Mutating a minibinder against a bacterial HTH cro/C1-type domain-containing protein

The starting design is a 72-residue helical minibinder that meets its target, a bacterial helix-turn-helix protein, through its second and fourth helices and its N-terminal loop.

Target: MRKTKETHTFDFRPLGLAIREARERAGLSRNDLGDKVFYGERHIADIENTGSHPSFQLFHDLVTMFNISVDEYFYPEKKIAKSTTRRQIETSLDLLSDSELKIIQGTIDGILNSRESKK

Starting design: SAFEAMSPEERREALRGPEAREMLRALWGYLVIRFLGEEMSDEELEAEIERTDPLELFRRVERLWEREARAQ

Predicted structure:
Amino acid sequence: MRKTKETHTFDFRPLGLAIREARERAGLSRNDLGDKVFYGERHIADIENTGSHPSFQLFHDLVTMFNISVDEYFYPEKKIAKSTTRRQIETSLDLLSDSELKIIQGTIDGILNSRESKK
Amino acid sequence: SAFEAMSPEERREALRGPEAREMLRALWGYLVIRFLGEEMSDEELEAEIERTDPLELFRRVERLWEREARAQ
């Protein structure tokens, strides 16, 4: 069977949502983000809400700024080493003091203890 | 974009970072299959990335990326 080059276009909407959620978690307005990447807030909104396809340079800026895993979205059926959520947590941990990390550790311990109770 | 505001050497250094390198690997592999019909093993892909100037690789990915945008 002949392999064709025709494929459906990549659906950017899941990445657009990931960008919006990362922006909101960082406390940035669309205007704030646009100022950081040198684009207008309307273009940011189009990407976030309609999956409008960004330029590659803008795409690079956004995924690196927010630690978004490209593999997660372009290879959804592959096992990936680190999800976007895991990457963003790891980055945030570097910003915490030792006392704040102890709070995080307690939360992790609580989650793990809950799992053992339900076995 | 913030990336466009950098000098060429600043761009190369940024693209050597693990996040940018992972992005370029993922997209180059994806777009080459999609537009050129060539499937590369992980080893072949990694070797090409190691041998290629990061800024040249960025430009190659950007070219195919813009073809993807026009297909929409």

The binder's Met23, Leu27, Phe58 and Trp65 gather around target Phe56 and its largely hydrophobic surroundings. The N-terminal loop lies by target Gln57 and Asp61, while binder Glu22 and Arg25 form salt bridges with target Arg87 and Asp71, respectively.

All structures and effects here are computed rather than measured, with each effect coming from a comparison of predicted interfaces. Every mutant is built from, and judged against, the best design so far, called the baseline.

1. What does Q72S do at the binder's C-terminus? Result: It is predicted to be harmless, and the baseline stays. Gln72 touches target Thr9 and hydrogen-bonds to the backbone of target Phe10. The shorter serine keeps only the Thr9 contact, suggesting that this terminal hydrogen bond is dispensable.

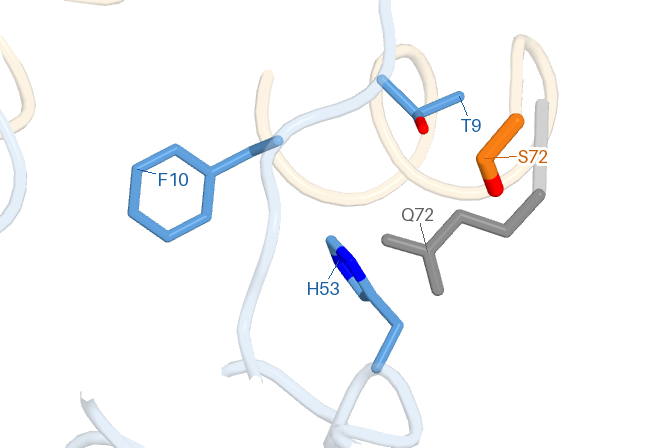
Q72S near target Thr9, Phe10 and His53, with the old side chain gray, the new one orange and target residues blue. These views use one predicted model apiece and draw its polar contacts as dashes; the description keeps to bonds found in a majority of the models.

2. How does M23Y, in helix 2, fare? Result: It performs about the same in silico and is not kept. Like methionine, tyrosine nestles against target Phe56, Phe59, His60, Val63 and Val70. It also reaches target Thr64 and hydrogen-bonds to His60, so the site seems to accept a ring without rewarding it.

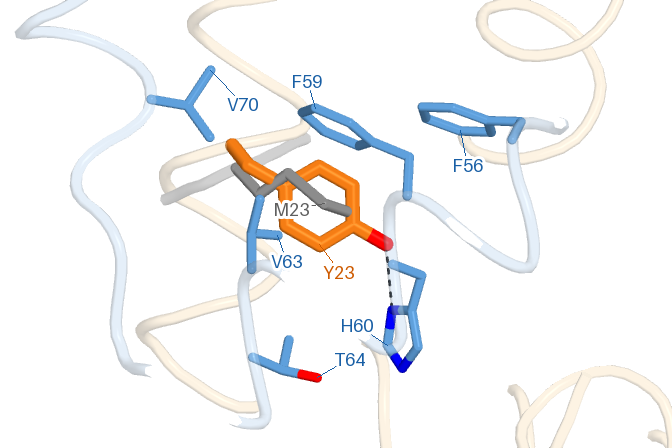
M23Y among target Phe56, Phe59, His60, Val63, Thr64 and Val70.

3. What follows from A20L with E22S, both in helix 2? Result: The pair is expected to reduce affinity greatly and is dropped. Leucine, like alanine, only grazes target His60 and Thr64, while serine gives up the salt bridge to target Arg87. Despite gains elsewhere, binder Ala2 and Phe3 lose their backbone hydrogen bonds to target Asp61, and Met23 leaves target Phe56. The missing charge may matter, but neither mutation is tested alone.

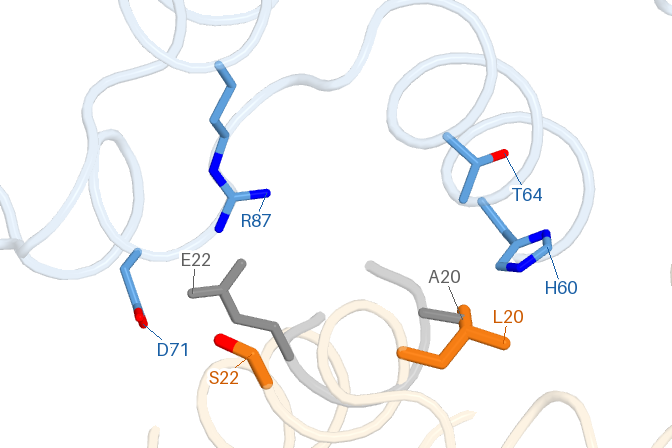
A20L and E22S with target His60, Thr64, Asp71 and Arg87.

4. What about R34V in helix 2 with E68D in helix 4? Result: The predicted effect is neutral, leaving the baseline in place. Valine loses arginine's hydrogen bond to the backbone of target His8. Aspartate trades glutamate's bond to the target Phe10 backbone for one to target His53. These polar links appear negotiable.

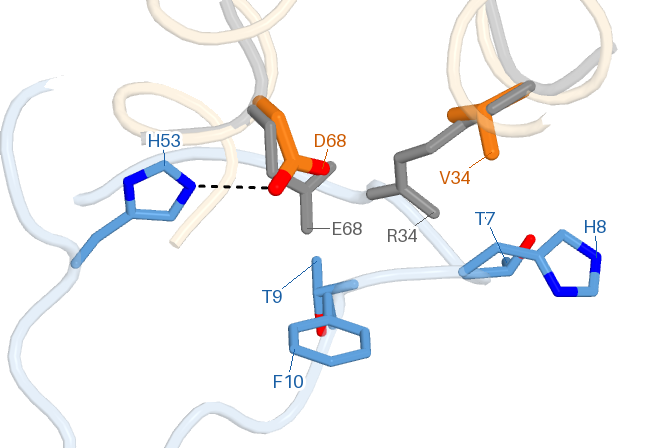
R34V and E68D beside target His8, Thr9, Phe10 and His53.

5. How does V61I, in helix 4, compare? Result: The model finds it about as likely to bind, and it is not adopted. Both branched hydrophobic side chains rest on target Phe56. Binder Leu24 loses touch with that ring while Glu22 gains contact with target Asp71, so the extra carbon seems merely to reshuffle the fit.

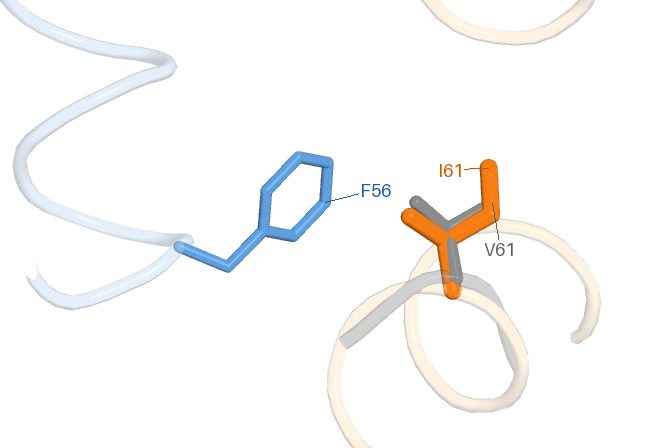
V61I next to target Phe56.

6. What happens when R34Y accompanies E68D? Result: This mutant is far less likely to bind, by the model, and is discarded. It cannot be placed reliably on the target, so its contacts are unknown. Since E68D is tolerated alongside Val34, suspicion falls on Tyr34, whose rigid ring may fit poorly where arginine reaches target His8.

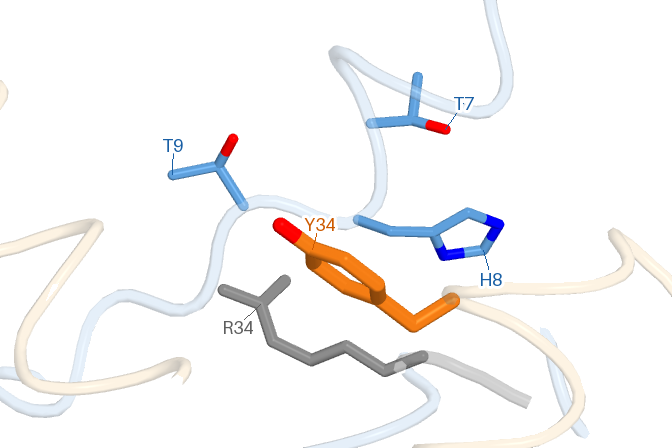
R34Y with target Thr7, His8 and Thr9.

7. What comes of E4Q in the N-terminal loop with W65I in helix 4? Result: The predicted effect is strongly negative, so neither is kept. No dependable complex emerges. In the baseline, Glu4 touches only target Gln57, whereas Trp65 spans target Phe12, His53, Pro54, Phe56, Phe59 and Phe74, hydrogen-bonding to His53 and the Pro54 backbone. Isoleucine has neither that breadth nor a side-chain donor, making it the likelier, though unproven, cause.

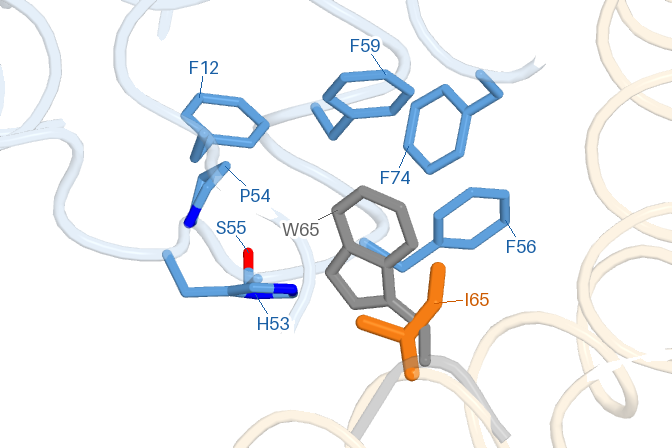
W65I, overlaid on the baseline pose, amid target Phe12, His53, Pro54, Phe56, Phe59 and Phe74.

8. How does F3K affect the N-terminal loop? Result: It is predicted to be harmful, and Phe3 stays. Phenylalanine lies against target Gln57 and His60, with its backbone bonded to target Asp61. Lysine contacts target Phe38 instead, and binder Ser1, Ala2 and Glu4 lose their hold on Gln57 or Asp61. The ring probably seats the whole loop.

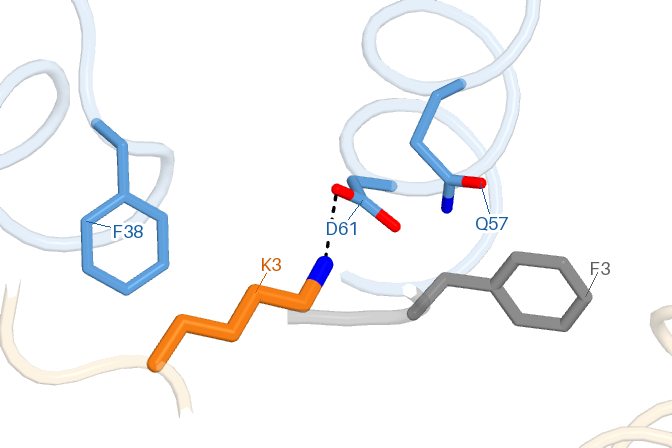
F3K, with the baseline overlaid on the mutant's pose, near target Phe38, Gln57 and Asp61.

9. What do D42W in helix 3 and W65Y in helix 4 do together? Result: They underperform in silico and are set aside. Asp42 only brushes target Lys78, whereas Trp42 leans on target Tyr75. Tyr65 keeps target Phe12, Phe56 and the Pro54 backbone bond but loses His53, Phe59 and Phe74, and other binder contacts shift. The smaller ring may underfill the site, although Trp42 could share responsibility.

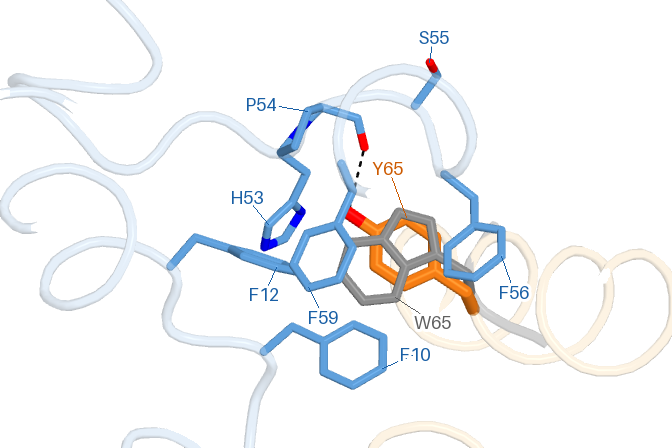
W65Y with target Phe12, His53, Pro54, Phe56 and Phe59.

10. What is the effect of A26Q in helix 2? Result: It is expected to reduce affinity, so Ala26 remains. Glutamine preserves alanine's contact with target Val70 and backbone bond to target Tyr75, and adds hydrogen bonds to target Asp71. However, binder Arg25 loses its salt bridge to that aspartate. The new bonds may displace a more valuable charge pair.

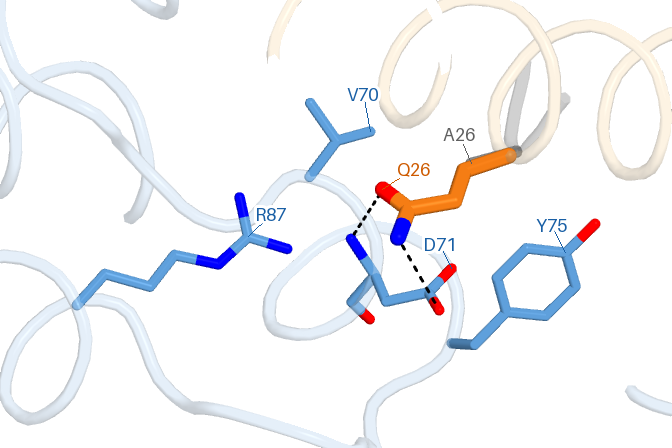
A26Q beside target Val70, Asp71, Tyr75 and Arg87.

11. How do A5R in the N-terminal loop and E50D in helix 3 fare? Result: The pair outperforms in silico and becomes the baseline. Alanine hardly reaches target Phe38, but arginine lies against it, a pairing that suits a long cationic side chain and an aromatic ring. Binder Tyr30 also gains side-chain contact with target Tyr75, and the Trp65 backbone bonds to target His53. Position 50 has no lasting contact either way, so Arg5 is the more plausible contributor, though it is not tested alone.

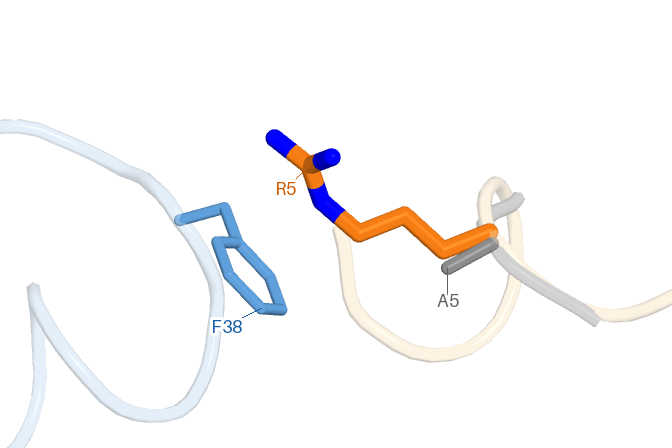
A5R next to target Phe38.

12. What about L27P in helix 2 with F58W in helix 4? Result: This combination is predicted to be very harmful and is dropped. The model finds no trustworthy arrangement for the complex. In the starting design, Leu27 meets target Phe56, Phe59, Val70 and Phe74, and Phe58 meets target Phe56, Gln57 and His60. Proline probably disrupts the helix, while tryptophan may crowd its site, and the two cannot be separated.

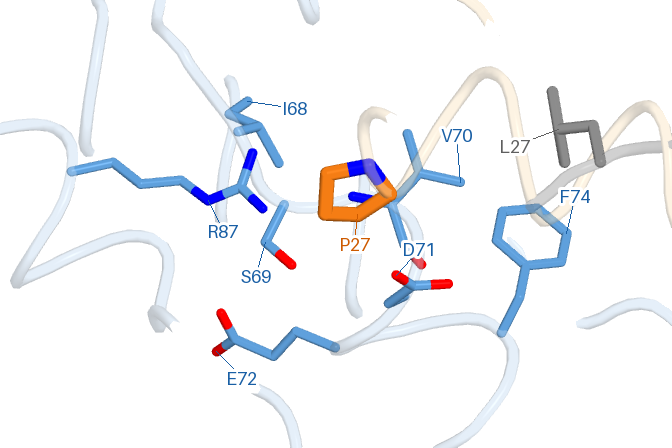
L27P, overlaid on the baseline pose, near target Val70, Asp71 and Phe74.

13. What does E19V do in helix 2? Result: It is expected to enhance affinity and joins Arg5 and Asp50 in the baseline. Glutamate only skims target Thr64 and Asn67, whereas valine settles against both and against target Val63. A compact nonpolar side chain likely suits this uncharged patch better than a carboxylate that prefers water.

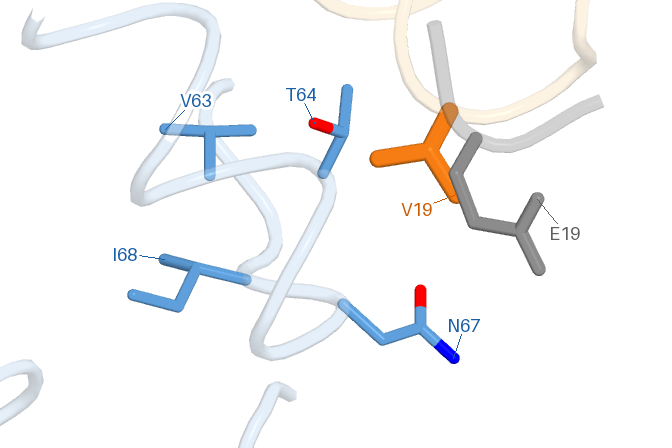
E19V with target Val63, Thr64, Asn67 and Ile68.

14. How do R11Q in helix 1 and W28F in helix 2 compare? Result: Predicted affinity is essentially unchanged, and the baseline stands. Neither position holds a steady target contact before or after, which probably explains the tolerance. Binder Glu4 slips off target Gln57 at no evident cost.

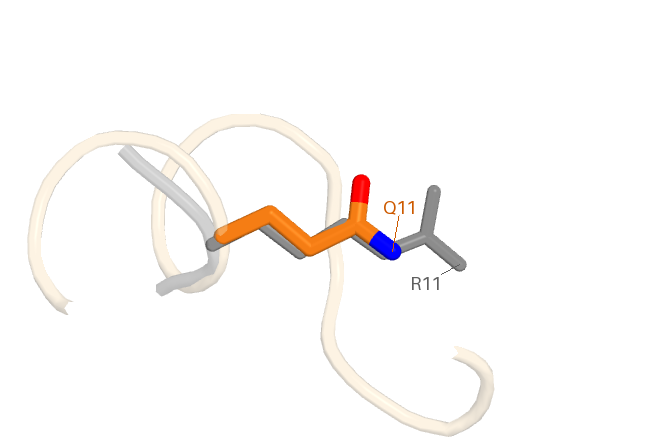
R11Q, with no target residue close enough to draw.

15. What follows from E4N in the N-terminal loop with A69M in helix 4? Result: The pair performs on a par with the baseline in silico and is not retained. Asparagine keeps glutamate's contact with target Gln57, and methionine extends alanine's reach from target His53 to Pro54. Binder Trp65 gains target Ser55 but loses a hydrogen bond to His53, so the changes may offset one another.

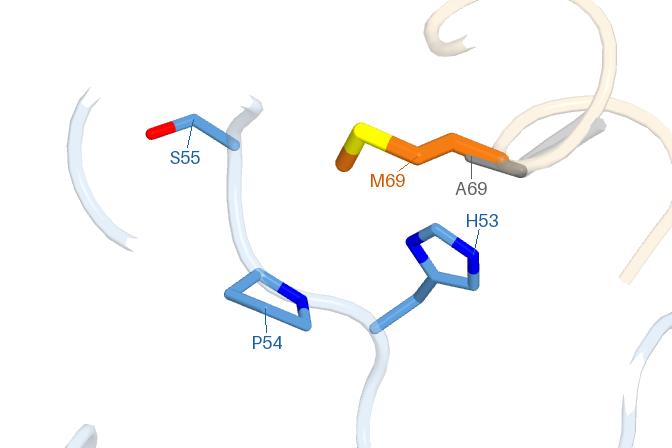
A69M beside target His53, Pro54 and Ser55.

16. What does V32S do in helix 2? Result: It is predicted to be harmless, and the baseline is unchanged. Neither valine nor serine engages the target consistently. Binder Glu68 gains contact with target Phe10, while Met23 loses target Val63 and Trp65 loses target Phe74, apparently without consequence.

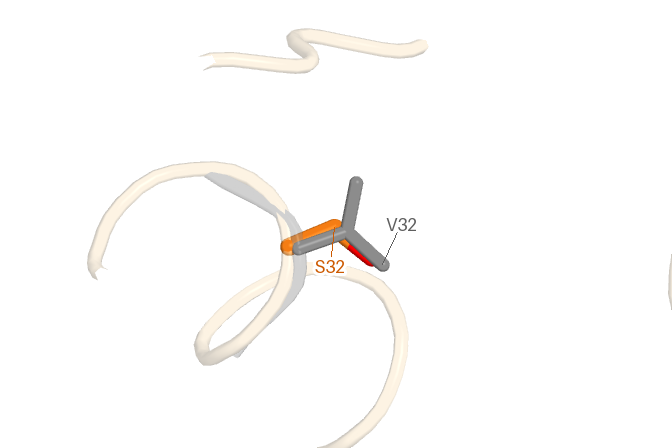
V32S, with no target residue near enough to show.

The best design overall carries A5R, E19V and E50D. It outperforms the starting design in silico, and its interface is predicted with confidence.

Final design: SAFERMSPEERREALRGPVAREMLRALWGYLVIRFLGEEMSDEELEAEIDRTDPLELFRRVERLWEREARAQ

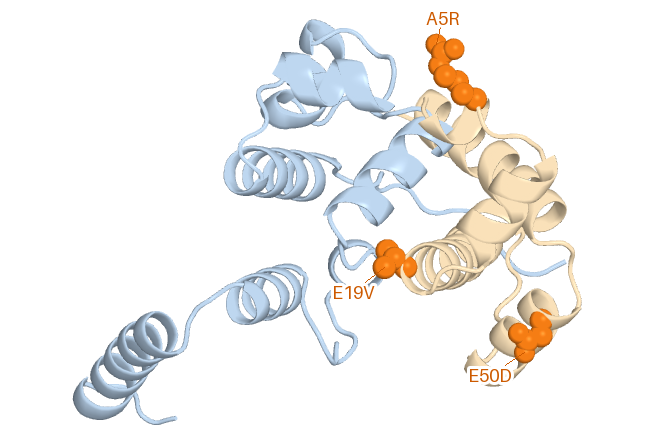
The final complex, with the target pale blue, the binder pale orange and side chains that differ from the start as orange spheres.

What does this target want from a binder? The predictions favor hydrophobic coverage around target Phe56, Phe59, Val70 and Phe74, supplied by binder Leu27, Tyr30, Phe58 and Trp65, with methionine or tyrosine at 23 and valine or isoleucine at 61. At the edges, they favor phenylalanine at 3 to seat the loop, a compact nonpolar residue at 19 and probably arginine at 5, against target Phe38. They also favor a small residue at 26 and retaining the salt bridges from binder Glu22 and Arg25 to target Arg87 and Asp71.

The predictions argue against lysine at 3, glutamine at 26 and, on evidence from paired mutations, smaller side chains at 65, proline at 27 and tyrosine at 34. Additional hydrogen bonds alone bring no assured benefit, especially when they come at the expense of an existing salt bridge.